# Reading an Acidic, Aromatic Patch: Antibody Mutations Against a DUF3168 Protein

Some protein surfaces offer a binder an obvious greasy pocket. This one does not. The target is a DUF3168 domain-containing protein, and the site lies mostly on its β-strands, with a few loop residues at the edges. Aspartates and glutamates are scattered across it, with no lysine or arginine to balance them. Among them sit aromatic and aliphatic side chains, such as tryptophan, tyrosine, phenylalanine and valine. A binder must therefore answer negative charge in some places and cover flat, nonpolar surface in others, often with neighboring residues.

The binder is an antibody Fv, a heavy and a light variable domain. Its residues carry the prefix H: or L:, and target residues have no prefix. Numbering runs sequentially along each chain.

Target: MTLQRLKDLLLTITPSVFHYEPPDGQTGSYLVWAEDGESDAVHADGEKVECAITGTIDYFTTTENDPVVKQIETALDSYDGLAWYMNSIQNEKDTGYIHYEWIFEIDGAEEGEDDG

Starting design: VH: QVQLQQPGADLVRPGVSVKLSCKASGYDDFDRYMNWVKQRPGQGLEWIGMIRRYGSYTRLSQKFKDKATLTVDKSSSTAYMQLSSPTSEDSAVYYCARPGLLPDSFEYWGQGTLVTVSA VL: DIVLTQSPASLTVSLGQRATISCRASKSVTNKSFVLLEWYQQKPGQPPKLLIYRASRLASGIPARFSGSGSRTDFTLTINPVEADDVATYYCQQYMEQQSTFGGGTKLEIK

Predicted structure:
Amino acid sequence: MTLQRLKDLLLTITPSVFHYEPPDGQTGSYLVWAEDGESDAVHADGEKVECAITGTIDYFTTTENDPVVKQIETALDSYDGLAWYMNSIQNEKDTGYIHYEWIFEIDGAEEGEDDG
Amino acid sequence: QVQLQQPGADLVRPGVSVKLSCKASGYDDFDRYMNWVKQRPGQGLEWIGMIRRYGSYTRLSQKFKDKATLTVDKSSSTAYMQLSSPTSEDSAVYYCARPGLLPDSFEYWGQGTLVTVSA
Amino acid sequence: DIVLTQSPASLTVSLGQRATISCRASKSVTNKSFVLLEWYQQKPGQPPKLLIYRASRLASGIPARFSGSGSRTDFTLTINPVEADDVATYYCQQYMEQQSTFGGGTKLEIK
């Protein structure tokens, strides 16, 4: 289960991990993750090679230079078959949060059969 | 399927601000980004900017920082772009576009709104 | 802003031949292992249509005669073989650091 492994990995960093959106009134630092879908399959010599799952990870914190950011990146590096990059860092003026966003892609073949 | 609906045309007097709309329909998932693109007749594509549906975050190209304002009405799934103080240089087709898989690839496009600023 | 320079500005080829379109970026458009360069096809009176994303990956529903290659600053869209339906203008796009720019376009015509 590629997405469950991602969720479990993020939970090792903080218990405040939410799928798609946080609950109303969320306070403190938190993570949000979401999948966007399966990227197109790559074909070679008449064979379907693999499908990938893409998505985002968002971290919200009021702490400047929050060390959890590097902890997140280190955790993502430990997931064989997951590639990522930092897409943005922004201050959200309305909330006072510093918002980090990573884009990720997970190869569909890395953990056995794809259950979709 | 995801569809982005834009009005076909808008005739605008110089100096009178205009607000263009882009309504998303057909798929109610988490549309995180909406982008706007300008194309003058016979010319290439120019990226105007993007707005994130959540968090009131916007990014505008340097050229459009004082020209365009991007907003979203979440309840109606409608994105807006306001052009301030239009001139003849603002006569163009304006597209809304959003990503499908990644925020950097525009898989879904509206049909565009032709804005004509009368001299 | 990252400037994308496309060449040629226009291209005329025979049916069944190979068309090659170049896009050169003023700085690298690679972020870690991700190449953030896309190709679009636009026919008159229509919005652009995504052909290639991440420099080399085919978008859904796009025929395999379209291909993309390149890295860092130098990129190529190849159409082989060219068919009548390919008459259009082609644009490259980059989206580094949430700031996008488009190339100037390459108009493809058939003899």
């Amino acid at each position: 289960m590629t997405l469950q492994r991602l969720k479990d990995l993020l939970l090792t960093i903080t218990p405040s991990v939410f799928h798609y959106e946080p609950p109303d009134g969320q306070t403190g630092s938190y993570l949000v993750w979401a999948e966007d879908g399966e990227s197109d399959a790559v074909h070679a010599d008449g064979e379907k090679v693999e499908c990938a799952i893409t998505g985002t990870i968002d971290y919200f914190t009021t702490t400047e230079n929050d060390p959890v950011v590097k902890q997140i990146e280190t955790a993502l590096d430990s997931y064989d078959g997951l590639a990522w990059y930092m897409n943005s860092i922004q201050n959200e003026k309305d909330t006072g949060y510093i918002h980090y966003e990573w884009i990720f892609e997970i190869d569909g073949a890395e953990e056995g059969e794809d259950d979709g | 399927q995801v569809q982005l609906q834009q009005p076909g045309a808008d005739l605008v007097r110089p100096g009178v601000s205009v607000k263009l709309s882009c309504k998303a329909s057909g798929y109610d998932d988490f549309d995180r980004y909406m982008n706007w693109v300008k194309q003058r007749p016979g010319q290439g594509l120019e990226w105007i900017g993007m707005i994130r549906r959540y968090g009131s975050y916007t990014r505008l190209s340097q050229k459009f920082k004082d020209k365009a304002t991007l907003t979203v009405d979440k309840s109606s799934s409608t994105a807006y772009m306001q052009l301030s103080s239009p001139t003849s240089e603002d006569s163009a087709v304006y597209y809304c576009a959003r990503p499908g898989l990644l925020p950097d690839s525009f898989e879904y496009w509206g049909q565009g709104t032709l804005v004509t600023v009368s001299a | 802003d990252i400037v994308l320079t496309q060449s040629p500005a226009s291209l005329t080829v025979s049916l069944g031949q190979r068309a090659t379109i170049s896009c050169r970026a003023s700085k690298s458009v690679t972020n870690k292992s991700f190449v953030l360069l896309e190709w679009y096809q636009q026919k008159p009176g229509q919005p652009p249509k995504l052909l290639i994303y991440r420099a080399s990956r085919l978008a859904s529903g796009i025929p395999a005669r379209f291909s993309g290659s390149g890295s860092r600053t130098d990129f190529t869209l190849t159409i082989n073989p060219v068919e009548a339906d390919d008459v259009a203008t082609y644009y490259c796009q980059q989206y580094m650091e949430q700031q996008s720019t488009f190339g100037g376009g390459t108009k493809l015509e058939i003899k």

Structures and outcomes alike were computed; no affinity here was measured. Each mutant was compared with the parent, the best design so far, and replaced it only if it was predicted to bind better.

In the starting model, the heavy chain put arginines against the target's Asp36 and Asp58, while the light chain covered Trp84 and Tyr85 and reached Glu105 with two more arginines.

## 1. H:Arg52Leu

H:Arg52 sits in CDR-H2, where it formed a salt bridge with the target's Asp58. The mutation replaced it with leucine, similar in reach but uncharged.

The mutant was predicted to bind worse than the parent, which stayed in place. The model gave no reliable position for the leucine, so its new contacts can't be read. The likely reason is the lost charge: leucine cannot pair with an aspartate.

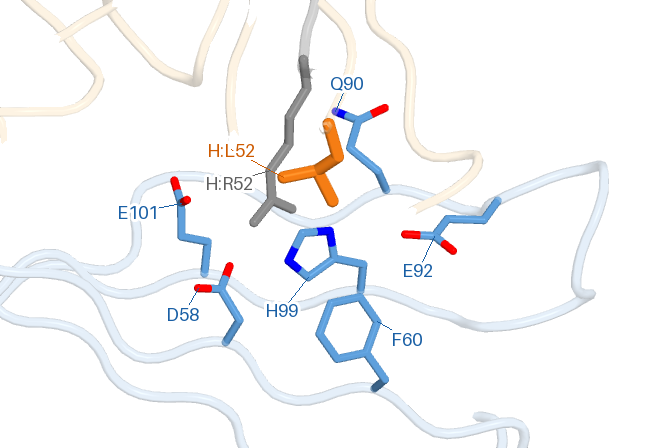
Close-up of H:Arg52Leu, with the old side chain in gray, the new one in orange and target residues including Asp58 and Glu101 in blue. Dashes in these pictures mark polar contacts in a single prediction; a bond that most other predictions lack is treated as absent in the text.

## 2. H:Leu101Lys and L:Leu36Met

H:Leu101, in CDR-H3, packed against the target's Ser39 and made a hydrogen bond to Thr54 through its own backbone. L:Leu36, in CDR-L1, packed against Tyr85. The first mutation brought in a positive charge; the second swapped one nonpolar side chain for another.

Together they were predicted to weaken binding, and the parent was kept. Neither new side chain was placed with confidence. Lysine may have been a poor substitute for a nonpolar contact, but the pair was tested together, so the blame can't be assigned.

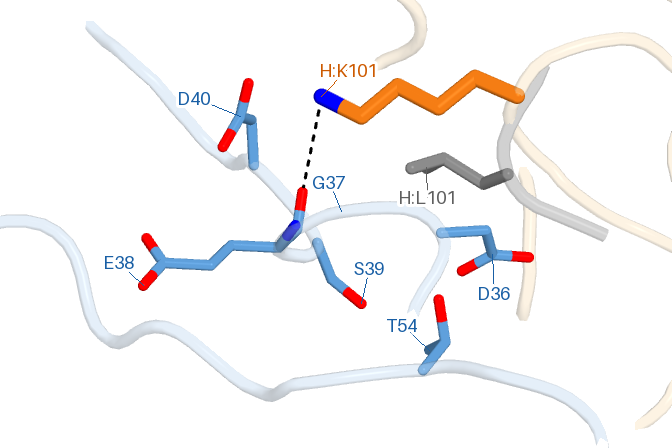
Close-up of H:Leu101Lys near the target's Ser39 and Thr54.

## 3. H:Gly100Asn and H:Pro103Tyr

Both positions are in CDR-H3. H:Gly100 came only marginally near the target's Asp36, while H:Pro103 packed against Ile103. The mutations added a polar side chain at the first position and a large aromatic one at the second.

Predicted affinity was essentially unchanged, so the parent stayed. H:Asn100 still made only slight contact with Asp36. H:Tyr103 kept its packing on Ile103 and added both packing and a hydrogen bond to Asn87. The contacts don't explain why these additions brought no predicted gain.

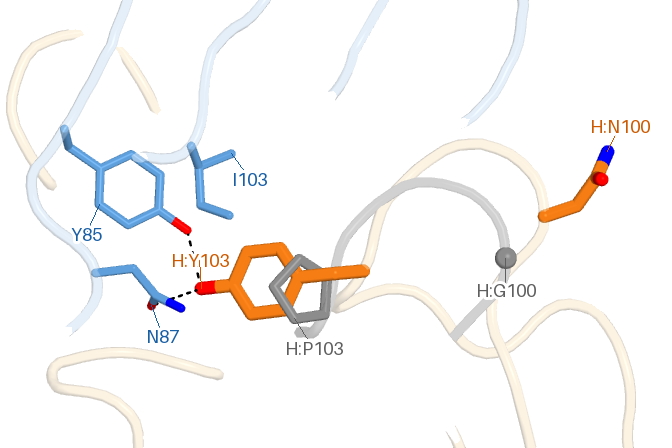
Close-up of H:Pro103Tyr and H:Gly100Asn, with the target's Tyr85, Asn87 and Ile103.

## 4. H:Arg32Ser and L:Tyr53Leu

H:Arg32, in CDR-H1, packed against the target's Asp36, formed a salt bridge with it and hydrogen-bonded to Thr56. L:Tyr53, a framework residue, made only slight contact with Ser39. The mutations put a short, neutral serine at the first position and an aliphatic leucine at the second.

The double mutant was predicted to bind worse, and the parent carried on. The new side chains had no dependable placement. Losing the arginine's charge opposite Asp36 is a plausible cause, though the leucine's share is unknown.

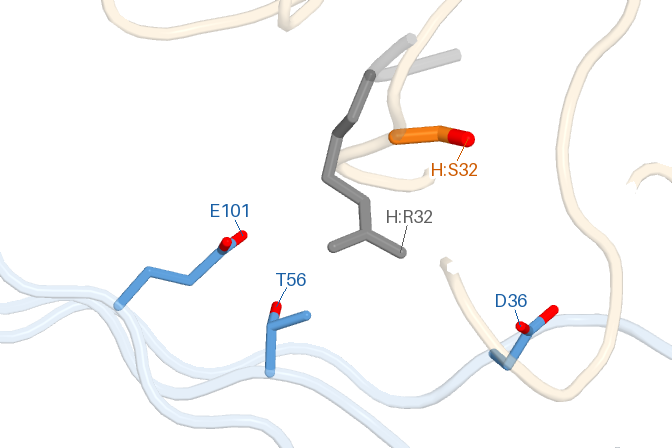
Close-up of H:Arg32Ser beside the target's Asp36, Thr56 and Glu101.

## 5. H:Tyr54Arg and H:Tyr57Thr

Both tyrosines are in CDR-H2. H:Tyr54 only grazed the target's Glu21, and H:Tyr57 packed against Gln90. One became a long, positively charged arginine, the other a small threonine.

This pair was predicted to strengthen binding, and the mutant became the new parent. The pose shifted. H:Arg54 now formed a salt bridge with Glu92 and packed against Glu92, Phe60 and His99, while H:Thr57 still packed against Gln90. Elsewhere, L:Phe34 gained packing on Phe104. A positive charge among acidic residues probably helped, but the two mutations were not separated.

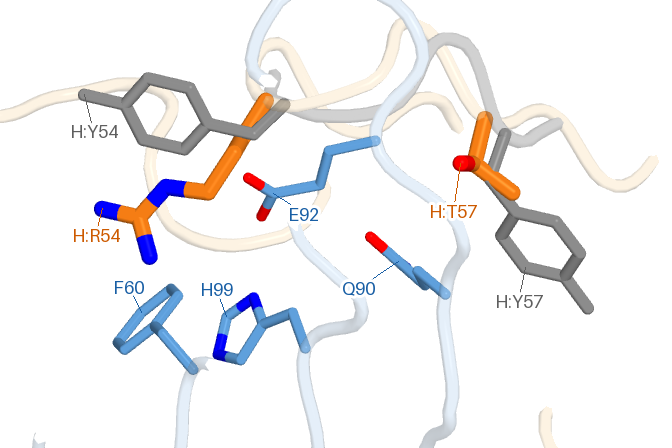
Close-up of H:Tyr54Arg and H:Tyr57Thr, with the old binder laid onto the new pose, near the target's Phe60, Gln90, Glu92 and His99.

## 6. H:Arg52Thr and L:Asn31Thr

In the new parent, H:Arg52 formed its salt bridge with the target's Glu101 rather than Asp58. L:Asn31, in CDR-L1, packed against Tyr85. Both residues became threonine, which is small and uncharged.

Predicted affinity decreased sharply, and the parent was retained. Neither threonine could be placed reliably. The loss of H:Arg52's charge fits the result of the leucine mutant at that position, but L:Asn31Thr may also have contributed.

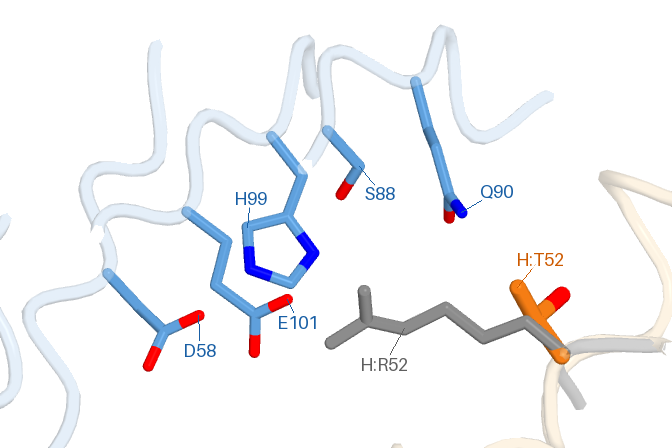
Close-up of H:Arg52Thr, with the variant laid onto the earlier design's pose, near the target's Asp58 and Glu101.

## 7. L:Lys32Arg

L:Lys32, in CDR-L1, packed against the target's Trp84 and Tyr85. The mutation kept the positive charge but changed the group that carries it.

The mutant was predicted to bind about as well as the parent, which therefore stayed. L:Arg32 kept both aromatic contacts and added a salt bridge with Asp77 and a hydrogen bond to the backbone of Trp84. The pose also shifted: H:Leu101 regained its backbone hydrogen bond to Thr54, while L:Phe34 lost its packing on Phe104. Why the new polar contacts brought no predicted gain isn't clear from the model.

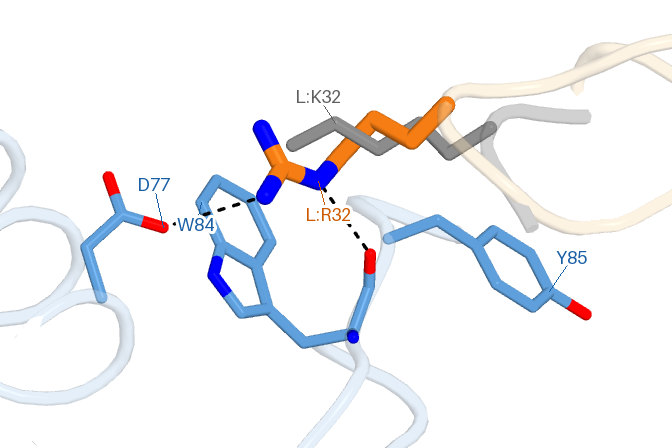
Close-up of L:Lys32Arg with the target's Asp77, Trp84 and Tyr85.

## 8. L:Phe34Trp

L:Phe34, also in CDR-L1, packed against the target's Ala83, Trp84, Tyr85, Phe104 and Glu105. Tryptophan kept the aromatic character and added bulk.

The mutation was predicted to weaken binding, so the parent held. Yet L:Trp34 kept every one of those contacts, added packing on Ile103 and hydrogen-bonded to the backbone of Trp84. The contact list doesn't account for the drop; the larger ring system may simply fit less comfortably.

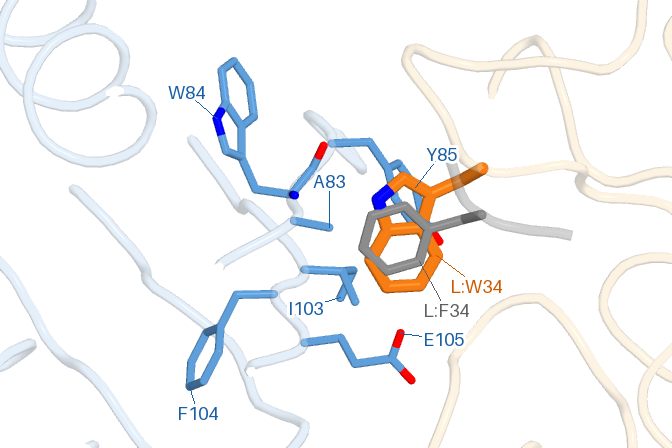
Close-up of L:Phe34Trp among the target's Trp84, Tyr85, Ile103 and Glu105.

## 9. H:Tyr33Asn

H:Tyr33 is in CDR-H1. In this parent it made only slight contact with the target's Ser88 and Gln90. Asparagine is polar but smaller, and it lacks the aromatic ring.

The mutant was predicted to bind worse, leaving the parent unchanged. The asparagine had no trustworthy position. The result suggests that the tyrosine's size or aromatic ring mattered more than its few visible contacts implied.

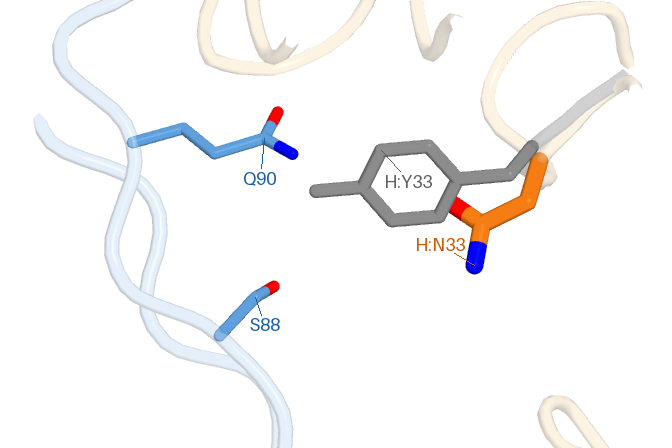
Close-up of H:Tyr33Asn, with the variant laid onto the earlier design's pose, near the target's Ser88 and Gln90.

## 10. H:Leu102His and L:Lys32Arg

H:Leu102, in CDR-H3, packed against the target's Thr54. L:Lys32 again packed against Trp84 and Tyr85. The mutant combined a histidine at the first position with the arginine already tried at the second.

It was predicted to bind better and became the new parent. H:His102 came only slightly into contact with Glu105, while L:Arg32 again bridged to Asp77, hydrogen-bonded to the backbone of Trp84 and packed on both aromatics. With a shift in pose, H:Arg52 gained a hydrogen bond to Thr56 and L:Asn31 one to the backbone of Met86; H:Arg54 lost packing on Phe60 and L:Phe34 on Phe104. Since L:Lys32Arg alone had made no clear difference, the gain seems to need the histidine, whether by itself or in combination.

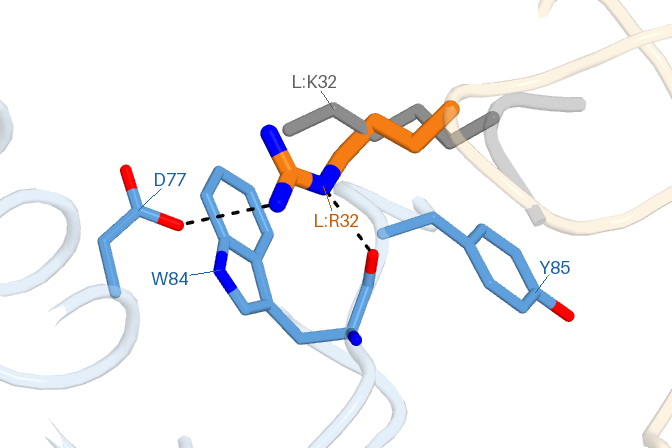
Close-up of L:Lys32Arg in the double mutant, with the target's Asp77, Trp84 and Tyr85.

## 11. H:Tyr33Asp and H:Leu101Ile

H:Tyr33 now hydrogen-bonded to the target's Asn87 and Glu101. H:Leu101 lay lightly against Ser39, Asp40 and Thr54. The mutations put a negative charge at the first position and a differently branched aliphatic side chain at the second.

The pair was predicted to bind worse, and the parent remained. H:Asp33 held no steady contact. H:Ile101 packed on Glu38, Ser39 and Thr54 and made a backbone hydrogen bond to Thr54. In the shifted pose, H:Arg54 gained a hydrogen bond to Thr56, but H:Arg52 lost its own there, along with its salt bridge to Asp58. An aspartate facing an acidic surface is a likely liability, though the isoleucine was not tested alone.

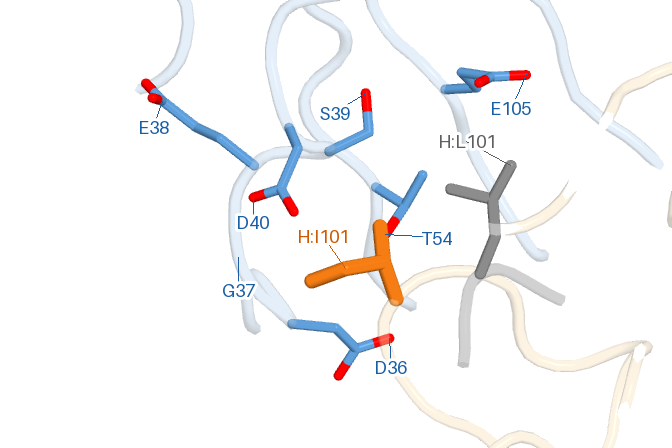
Close-up of H:Leu101Ile near the target's Glu38, Ser39 and Thr54.

## 12. H:Arg52Lys

H:Arg52 now formed salt bridges with the target's Asp58 and Glu101, hydrogen-bonded to Thr56 and packed against Thr56 and Glu101. Lysine preserved the charge.

Even so, predicted affinity decreased, and the parent stayed. In a shifted pose, H:Lys52 kept both salt bridges but lost the hydrogen bond and the packing. Charge alone therefore appears insufficient here; arginine's broader polar group can engage more partners at once.

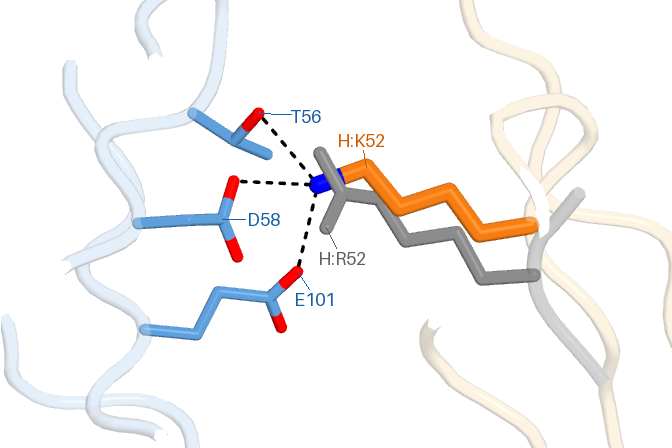
Close-up of H:Arg52Lys with the target's Thr56, Asp58 and Glu101.

## 13. H:Asp31Arg

H:Asp31, in CDR-H1, had no steady contact with the target. The mutation reversed its charge from negative to positive.

The mutant was predicted to bind worse than the parent, which was kept. H:Arg31 did find partners, packing against Tyr20 and Ala34 and hydrogen-bonding to the backbone of Glu35. H:Tyr27 also gained packing on Gly37, and H:Arg54 a salt bridge with Asp58. But the pose moved, and H:Arg52 lost its hydrogen bond to Thr56, as did L:Asn31 its bond to the backbone of Met86. Those losses may have outweighed the gains.

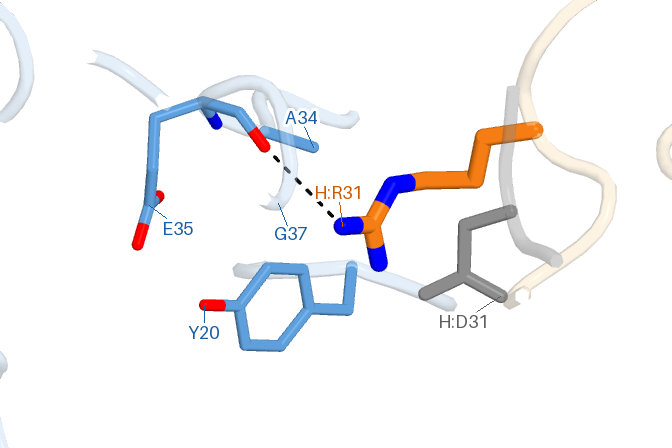
Close-up of H:Asp31Arg near the target's Tyr20, Ala34, Glu35 and Gly37.

## 14. L:Gln98Gly

L:Gln98, in CDR-L3, packed against the target's Asn87 and Ser88. Glycine removed the side chain entirely.

The mutation was predicted to strengthen binding, and the mutant became the new parent. L:Gly98 formed backbone-to-backbone hydrogen bonding with Asn87. On the heavy chain, H:Thr57 gained packing on His99, and H:Arg59 gained packing on Ser88 and a salt bridge with Glu101. Removing the bulk may have let the two chains settle closer together here.

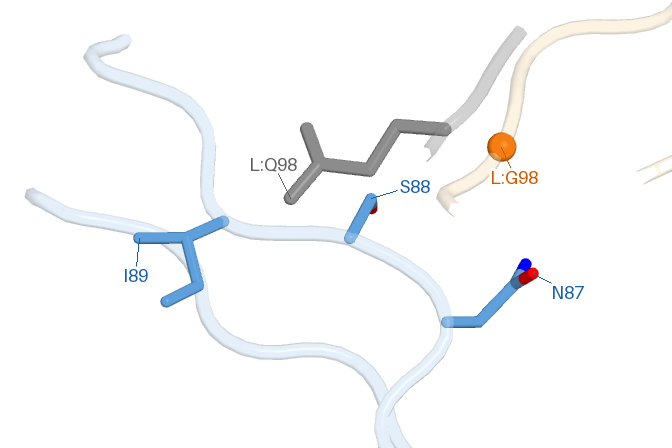
Close-up of L:Gln98Gly beside the target's Asn87, Ser88 and Ile89.

## 15. H:Tyr33Leu and H:Arg52Ala

H:Tyr33 hydrogen-bonded to the target's Glu101 and packed against it. H:Arg52 bridged to Asp58 and Glu101 and hydrogen-bonded to Thr56. The mutations left two nonpolar side chains, leucine and the much smaller alanine.

The double mutant was predicted to bind far worse, and the parent stood. Neither new residue kept a steady contact. The pose shifted, and although H:Arg53 picked up a salt bridge with Asp58, H:Arg54 lost packing on Tyr20, H:Thr58 its backbone hydrogen bond to Gln90, and H:Arg59 its packing on Ser88. Losing polar partners for the acidic residues at two positions is the probable cause, with the shares unresolved.

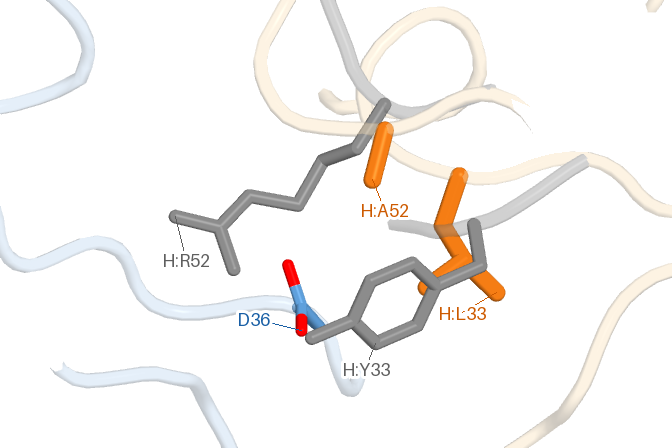
Close-up of H:Tyr33Leu and H:Arg52Ala, with the old binder laid onto the new pose, near the target's Asp36.

## 16. H:Gly55Leu

H:Gly55, in CDR-H2, made only slight contact with the target's Phe60, Glu92 and His99. Leucine gave this position a nonpolar side chain.

The mutant was predicted to bind better and replaced the parent. H:Leu55 packed against Glu21, Val32, Asp58 and Phe60. The likely benefit is nonpolar cover for Val32 and Phe60.

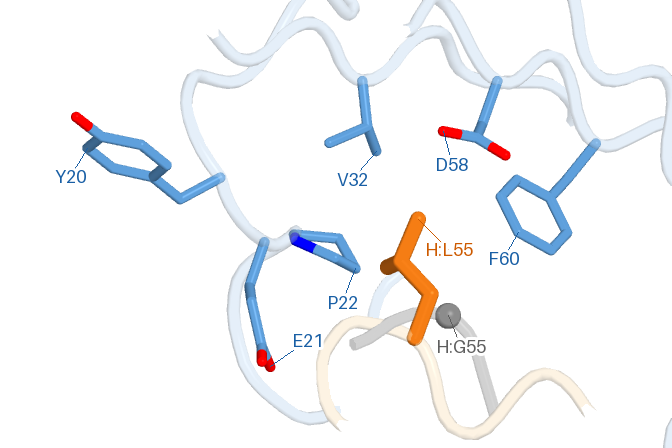
Close-up of H:Gly55Leu with the target's Glu21, Val32, Asp58 and Phe60.

## The finished design

The last mutant was the best overall, and it was predicted to bind far better than the starting design.

Final design: VH: QVQLQQPGADLVRPGVSVKLSCKASGYDDFDRYMNWVKQRPGQGLEWIGMIRRRLSTTRLSQKFKDKATLTVDKSSSTAYMQLSSPTSEDSAVYYCARPGLHPDSFEYWGQGTLVTVSA VL: DIVLTQSPASLTVSLGQRATISCRASKSVTNRSFVLLEWYQQKPGQPPKLLIYRASRLASGIPARFSGSGSRTDFTLTINPVEADDVATYYCQQYMEGQSTFGGGTKLEIK

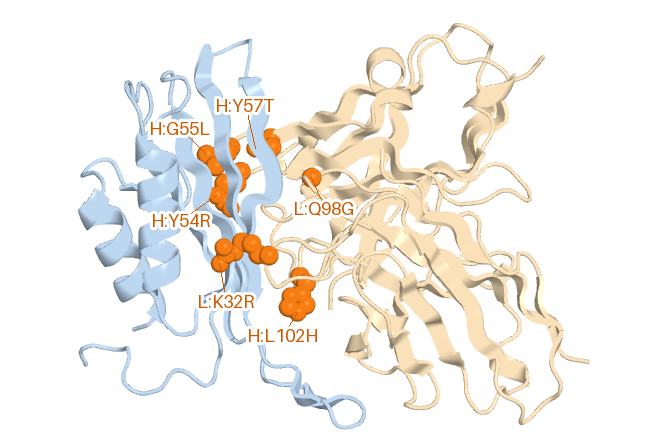
The whole final complex, with the target in pale blue, the binder in pale orange and the side chains that differ from the start shown as orange spheres.

## What this target wants from a binder

The predictions favor a positive heavy-chain center. H:52 gives the clearest lesson: arginine served the target's Asp58, Glu101 and Thr56 together in the final model, lysine was predicted to be weaker despite keeping its charge, and every uncharged replacement coincided with a loss, though two of those came with a second mutation. Arginine at H:54 is also favored, with the caveat that it arrived alongside H:Tyr57Thr. H:Arg32 looks worth keeping near Asp36, but its only replacement was paired.

Position H:33 favors tyrosine. Asparagine alone was predicted to be worse, and aspartate and leucine fared badly in pairs. H:55 favors a nonpolar side chain that can cover Val32 and Phe60. At H:101, leucine survived both paired challenges, so its own importance remains uncertain.

On the light chain, L:34 wants phenylalanine's aromatic ring without tryptophan's extra bulk, against Trp84 and Tyr85. L:98 favors glycine, whose backbone can meet Asn87. Arginine at L:32 suits Asp77 and the nearby aromatics, but its predicted benefit appeared only together with histidine at H:102.

What to avoid is trading away H:Arg52, adding bulk at L:34, or assuming that any new positive charge will help: H:Asp31Arg gained contacts and was still predicted to bind worse. On this surface, the predictions reward charge in the right place, and a longer contact list is no guarantee of a better binder.